Engineer: The target is a CoA-binding domain-containing protein from Clostridium.

Target sequence: MNEMLKFKTWALLGATPDESRFGYKILRRLDEKGYTVYGINPKYEEIAGMRIYHSVEELPQGVEAINIIVNPKVALNSLEAIRAAGIENLWFQPGSYDEEVIRKAKEMGFRVEHDQCLFVELGRL

Starting minibinder sequence: MKVELSFSENGLIAELKIKIGKKTFTFYLVKDEGKWQILSLRFYDEETGEELFIEEITEEDGYKMYPPVRENWKEVFKVVKEVIKAYN

Computed backbone of the complex, before any changes:
């Protein structure tokens, strides 16, 4: 079991209301598995009855880990805000990073997971 | 067409990279509950600098997309289907 799954409070950067997309599926699976999850997407107020935050800056206090499912440019541009929010653990989904994003995240002191899919790992619980 | 397939350390994520001329289609596949499925597609066109990131794409979606993606879609998606069939 991945050590990050022991954290109870998560953010999800890239939450979406489209039930066919992994940004929806991950949001729902985190909730269904008993995690506290705060979805982030500037376009939406609510997904599946859950409040959605427009930015990392708007998150409640106490978020321990963030799952990132956005393109690498957006991921890179979000790192400063994620650090400022006090989040120390990053889980990048396949395709949401490149070498530059990972290098920068590690230089900033984040703990980084980028070789697993959170959706899949949650399904193994 | 140049095709590269690689797997994550635990074998539950695969990267299927398909290069045709100056275009690269990278499919990220995940194995959930014993079945491989498409997580996302990244597309890159060296000629235009165009990049796309598309979650959960179906065969039908590709025929409706931006012409550089659509132009090669039939051949590209055939490879994706063959890989999924081979590993399921």
């Amino acid at each position: 079991m991945n050590e990050m799954l022991k954290f109870k409070t998560w953010a999800l950067l890239g939450a979406t209301p489209d039930e066919s997309r992994f940004g929806y599926k991950i949001l729902r699976r985190l909730d269904e598995k008993g995690y506290t999850v705060y979805g982030i997407n500037p376009k939406y107020e609510e997904i599946a009855g859950m409040r959605i935050y427009h930015s990392v800056e708007e998150l409640p206090q106490g978020v321990e880990a963030i799952n990132i499912i956005v393109n690498p440019k957006v991921a890179l541009n979000s790192l400063e805000a994620i650090r400022a929010a006090g989040i120390e653990n990053l889980w990048f989904q396949p395709g949401s990073y490149d070498e530059e994003v990972i290098r920068k995240a590690k230089e900033m002191g984040f703990r980084v997971e980028h070789d697993q899919c959170l959706f899949v790992e949650l399904g193994r619980l | 067409m140049k095709v590269e397939l690689s797997f994550s350390e635990n074998g539950l994520i695969a990267e299927l990279k398909i290069k045709i001329g100056k275009k690269t289609f990278t499919f990220y596949l995940v194995k959930d509950e014993g079945k491989w499925q498409i997580l996302s597609l990244r597309f890159y066109d060296e000629e235009t600098g165009e990049e796309l990131f598309i979650e959960e794409i179906t065969e039908e979606d590709g025929y409706k997309m931006y012409p550089p993606v659509r132009e090669n879609w039939k051949e590209v998606f055939k490879v994706v289907k063959e890989v999924i069939k081979a590993y399921n």

Analyst: All structures and effects on binding here are computed rather than measured, reflecting how a structure prediction model judges the interface.

Engineer: What happens on mutating the binder's aspartate 32 to threonine, in strand 3?

Analyst: Predicted binding is weaker. Asp32 forms a salt bridge with the target's Arg29 and rests against its Phe119, whereas threonine only grazes Phe119. The binder's Glu33 also loses its bridge to Arg29, so losing both charge pairs may be the cost.

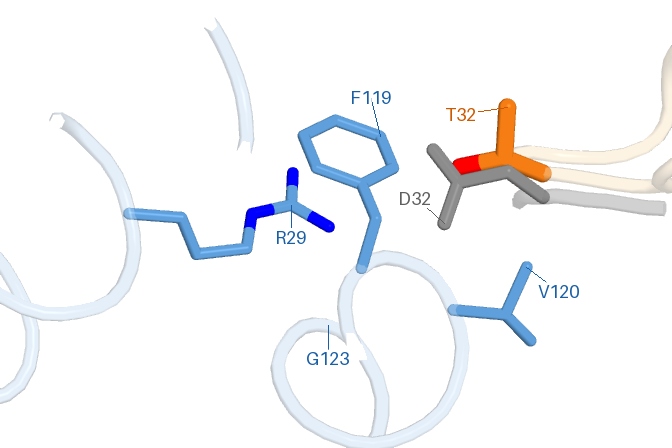
Aspartate 32 to threonine, with the old side chain gray, the new one orange, and target residues including Arg29 and Phe119 blue. Here and below, any dashes link polar atoms that lie close in one sampled model; only those that persist from model to model count as bonds in the text.

Engineer: And tyrosine 28 to glutamate, on the same strand?

Analyst: This is expected to reduce affinity greatly. The tyrosine lies against the target's Pro94 and Gly95, but with glutamate the binder cannot be placed reliably. A charge is probably a poor substitute for a ring covering this loop.

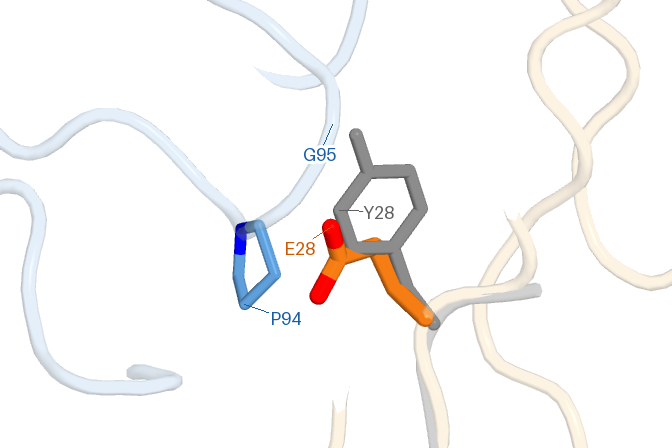
Tyrosine 28 to glutamate, beside the target's Pro94 and Gly95.

Engineer: What about valine 30 to phenylalanine, also in strand 3?

Analyst: It is predicted to be very harmful. Valine fits among the target's Phe22, Cys117 and Val120. The variant has no trustworthy modelled arrangement, so I can only infer that the ring is too bulky.

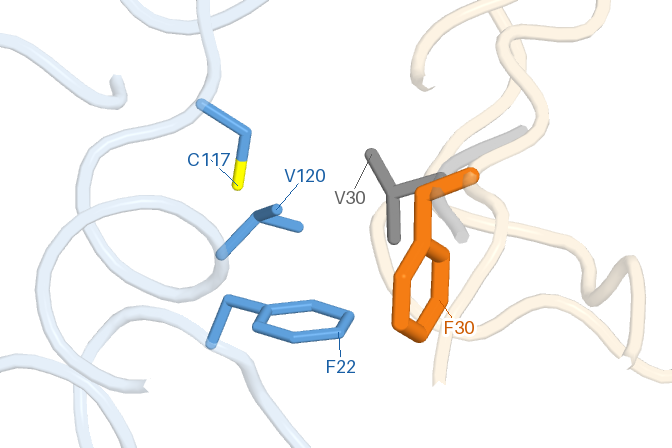
Valine 30 to phenylalanine, with the target's Phe22, Cys117 and Val120.

Engineer: How does glutamate 56 to aspartate fare, in a binder loop?

Analyst: Predicted binding is about the same. Glutamate touches the target's Ser20, Arg21 and Phe22 and pairs with its Lys25. The shorter aspartate gives up Ser20 and Lys25, and hydrogen bonds to the backbone of Phe22 instead of Arg21. The salt bridge appears dispensable.

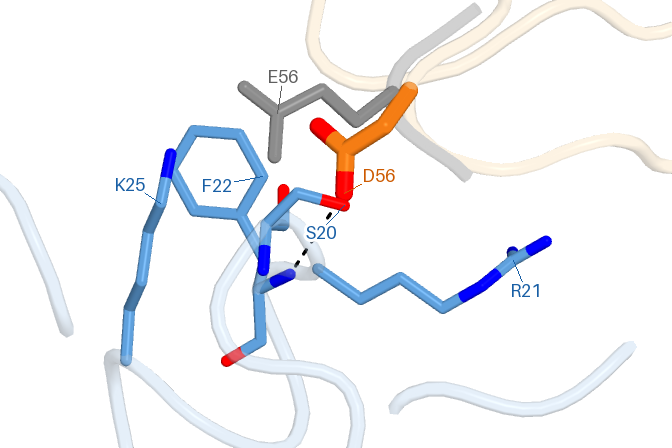
Glutamate 56 to aspartate, near the target's Ser20, Arg21, Phe22 and Lys25.

Engineer: And isoleucine 13 to threonine, in strand 2?

Analyst: The mutation is predicted to be harmless, though no help. Threonine keeps isoleucine's contacts with the target's Pro94 and Gln116 but loses Cys117, suggesting that a smaller branched side chain suffices.

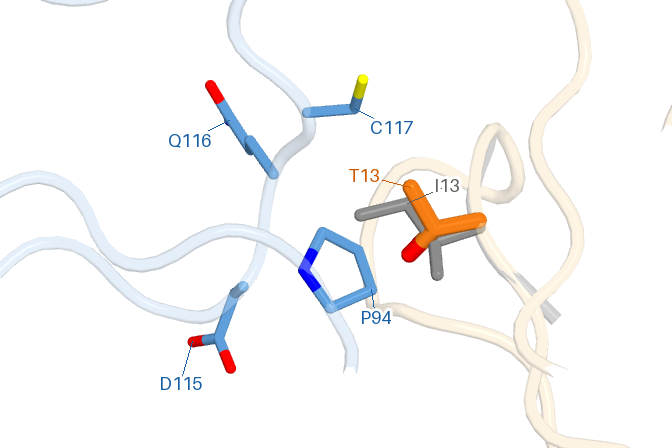
Isoleucine 13 to threonine, with the target's Pro94, Gln116 and Cys117.

Engineer: What does valine 30 to isoleucine do?

Analyst: Expected affinity hardly moves. Isoleucine meets the same target residues, Phe22, Cys117 and Val120. There seems to be room for an extra carbon, though not for phenylalanine's ring.

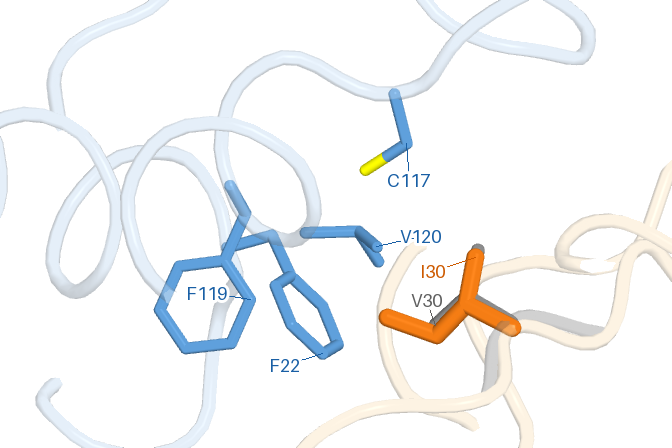
Valine 30 to isoleucine, among the target's Phe22, Cys117 and Val120.

Engineer: How about glutamate 33 to aspartate, in the loop after strand 3?

Analyst: It is predicted to be neutral. The shorter side chain loses the salt bridge to the target's Arg29, and the binder's Glu55 loses a backbone hydrogen bond to the target's Arg21. The binder's Asp32 still pairs with Arg29, which may be enough.

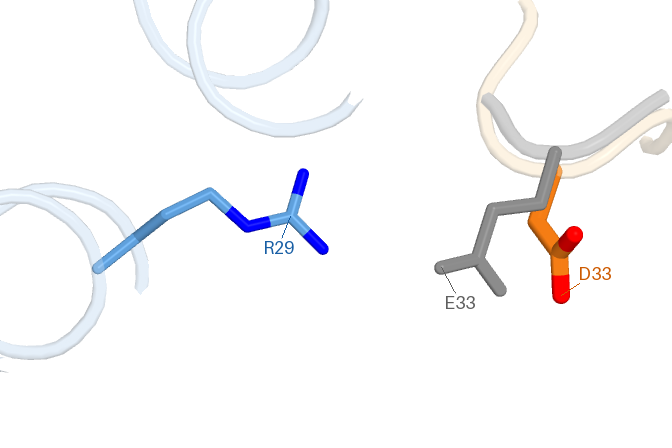
Glutamate 33 to aspartate, with the target's Arg29.

Engineer: And leucine 39 to phenylalanine, in strand 4?

Analyst: Predicted binding is much stronger, and this variant becomes the baseline. Leucine touches the target's Phe22 and Pro94; phenylalanine also reaches Ile69, Gln93 and Cys117. The ring probably fills a largely nonpolar hollow that leucine leaves partly empty.

Nearby, the binder's Ser40 and Glu55 gain hydrogen bonds to the target backbone at Pro94 and Phe22, respectively. The binder's Phe53 picks up the target's Ile69, while its Val30 loses touch with the target's Phe22.

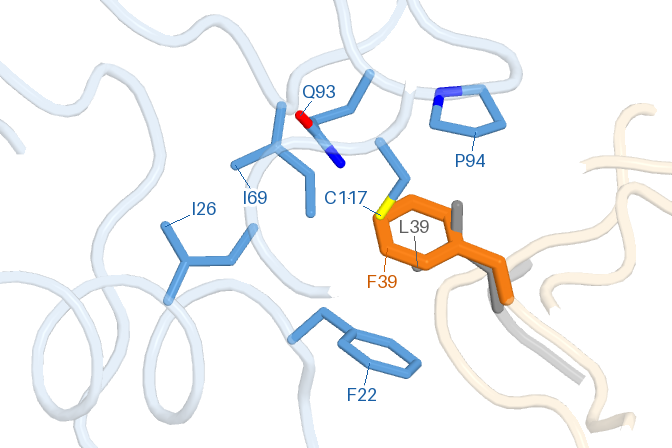
Leucine 39 to phenylalanine, among the target's Phe22, Ile69, Gln93, Pro94 and Cys117.

Engineer: On that baseline, what about serine 8 to asparagine, in a loop?

Analyst: No real change in affinity is expected. Serine only brushes the target's Asp115, while asparagine hydrogen bonds to its backbone. However, the binder's Glu9 loses its own backbone bond to Asp115, so the exchange may cancel out.

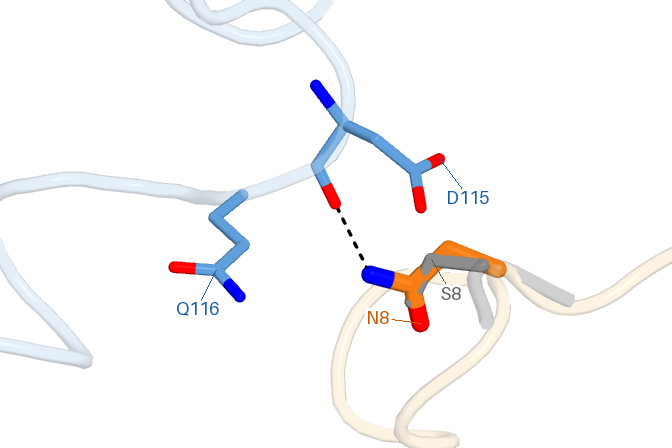
Serine 8 to asparagine, beside the target's Asp115 and Gln116.

Engineer: What does isoleucine 13 to tyrosine do?

Analyst: Predicted binding is far weaker. On the target, tyrosine keeps Gln116 and Cys117, adds Val120, and hydrogen bonds to Glu121 and the Cys117 backbone. It leaves Pro94, though, and the binder's Glu9 loses its bond to the target's Asp115. The contacts don't readily explain so large a drop; the ring may be too big to sit comfortably.

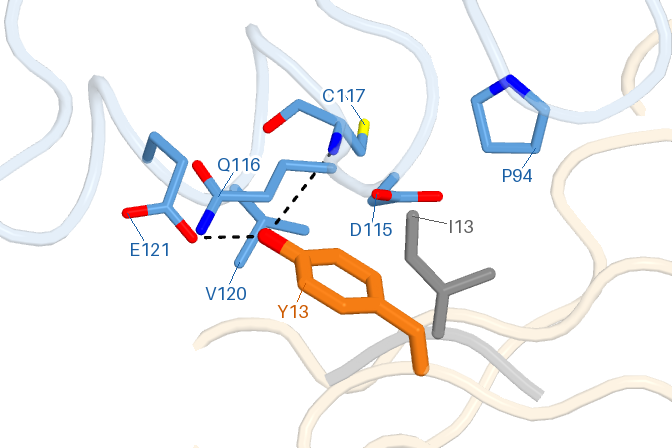
Isoleucine 13 to tyrosine, with the target's Pro94, Gln116, Cys117, Val120 and Glu121.

Engineer: And tyrosine 28 to phenylalanine?

Analyst: That is predicted to be harmless, without any gain. Both rings cover the target's Pro94 and Gly95. Taken with the glutamate variant, this suggests that the ring matters and the hydroxyl is optional.

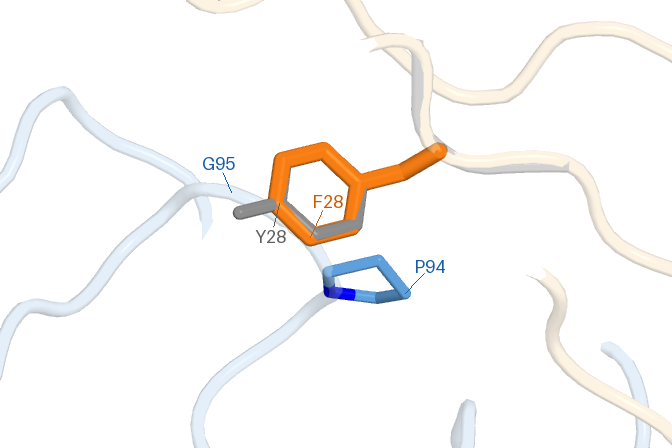
Tyrosine 28 to phenylalanine, beside the target's Pro94 and Gly95.

Engineer: How does glutamate 56 to glycine fare?

Analyst: It is expected to enhance affinity, and it joins Phe39 in the baseline. Glycine keeps the backbone hydrogen bond to the target's Arg21 but gives up Phe22 and the Lys25 salt bridge. Meanwhile, the binder's Glu55 settles against the target's Phe22, and its Phe39 reaches the target's Ile26. Glycine's flexibility, which aspartate lacks, may let these residues fit better.

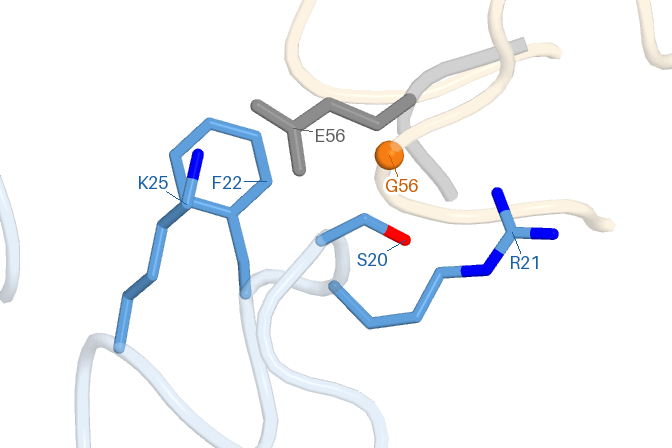
Glutamate 56 to glycine, near the target's Arg21, Phe22 and Lys25.

Engineer: What about aspartate 32 to alanine?

Analyst: Predicted binding stays level with the baseline. Alanine still touches the target's Phe119 but cannot pair with its Arg29, and the binder's Gln37 loses contact with the target's Phe22. Unlike in the threonine variant, the binder's Glu33 keeps its bridge, which may explain the difference, although the baseline has also changed.

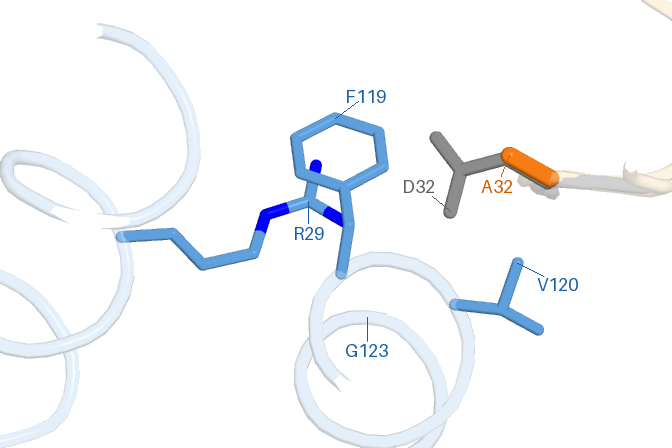
Aspartate 32 to alanine, with the target's Arg29 and Phe119.

Engineer: And glutamate 51 to glutamine, in strand 5?

Analyst: It is predicted to make little difference. Glu51 pairs with the target's Lys73 in the starting design, but on this baseline neither it nor glutamine holds a lasting contact.

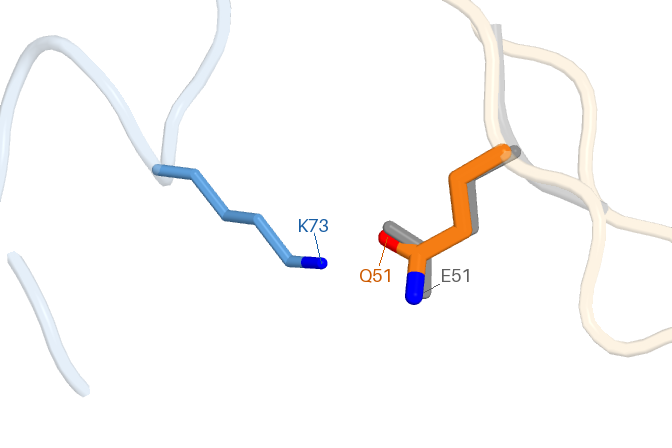
Glutamate 51 to glutamine, with the target's Lys73.

Engineer: What does phenylalanine 53 to arginine do, on the same strand?

Analyst: The mutation is expected to reduce affinity. Phenylalanine lies across the target's Ile69, Val70, Asn71 and Gly95, while arginine retains only Val70 and Asn71. A flexible, charged chain probably covers this uncharged patch less well than a flat ring.

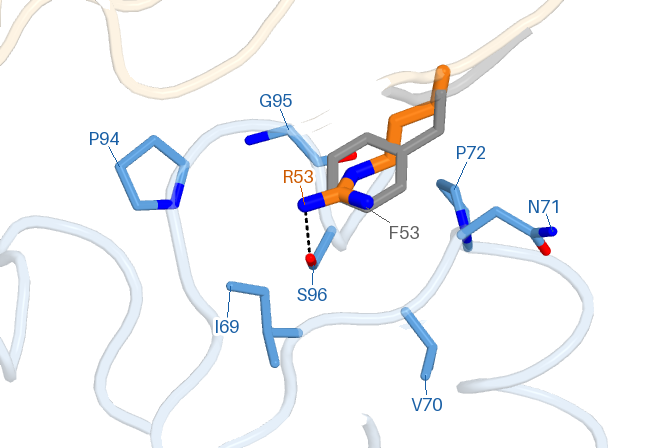
Phenylalanine 53 to arginine, near the target's Ile69, Val70, Asn71 and Gly95.

Engineer: How about aspartate 61 to tryptophan, in helix 1?

Analyst: Predicted binding is essentially unchanged. A salt bridge with the target's Arg21 gives way to a glancing contact, and the binder's Gly56 loses its bond to that arginine. The binder's Asn10 gains a hydrogen bond to the target's Glu121, perhaps compensating.

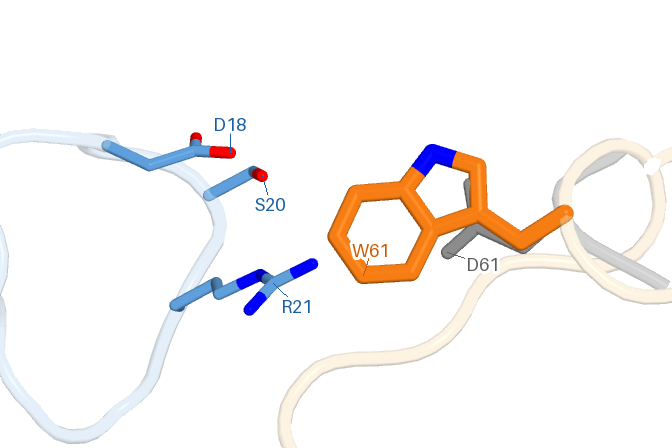
Aspartate 61 to tryptophan, near the target's Asp18, Ser20 and Arg21.

Engineer: And aspartate 32 to glutamate?

Analyst: Affinity is expected to stay about the same. Glutamate preserves both the bridge to the target's Arg29 and the contact with its Phe119. The binder's Glu33 loses its bridge, and its Leu12 loses the target's Val120. A single acidic partner for Arg29 again seems sufficient.

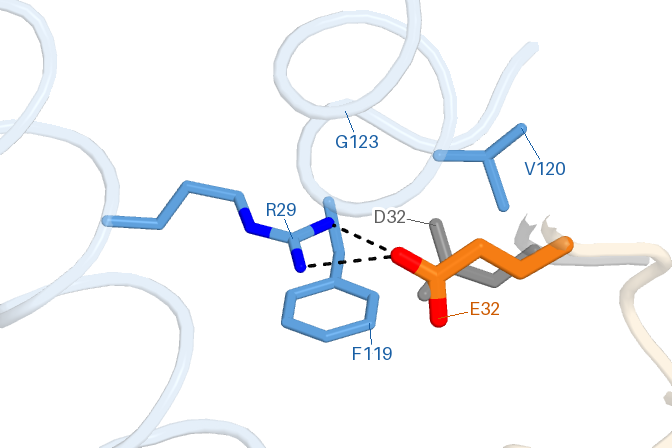
Aspartate 32 to glutamate, with the target's Arg29 and Phe119.

Engineer: Which variant ranks best overall?

Analyst: The one combining leucine 39 to phenylalanine with glutamate 56 to glycine. Its predicted binding is much stronger than the starting design's, and its interface is modelled with confidence.

Final sequence: MKVELSFSENGLIAELKIKIGKKTFTFYLVKDEGKWQIFSLRFYDEETGEELFIEGITEEDGYKMYPPVRENWKEVFKVVKEVIKAYN

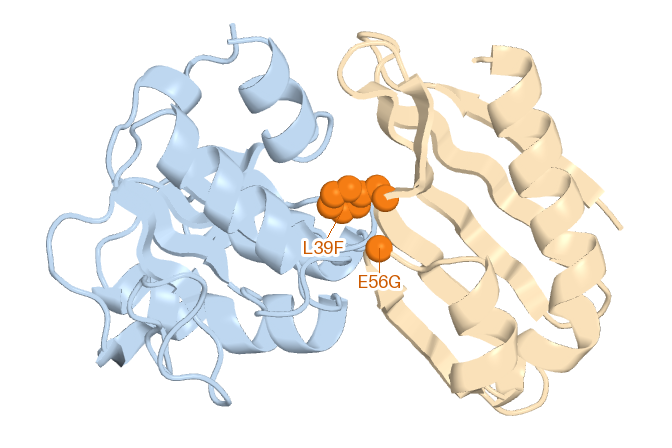
The final complex, with the target pale blue, the binder pale orange, and the mutated binder positions 39 and 56 as orange spheres.

Engineer: So what does this target want from a binder?

Analyst: The predictions favor a sheet that presents aromatic rings to the surface around the target's Phe22, Ile69, Pro94, Gly95 and Cys117. On the binder, that means phenylalanine at 39 and 53, and tyrosine or phenylalanine at 28. Beside these, they favor compact branched side chains: valine or isoleucine at 30, and isoleucine or threonine at 13.

At the edges, they favor glycine over an acid at binder position 56, and an acid at 32 or 33 paired with the target's Arg29, although individual salt bridges appear expendable. They disfavor large rings at binder positions 13 and 30, charged replacements for the rings at 28 and 53, and probably leaving the target's Arg29 without a partner.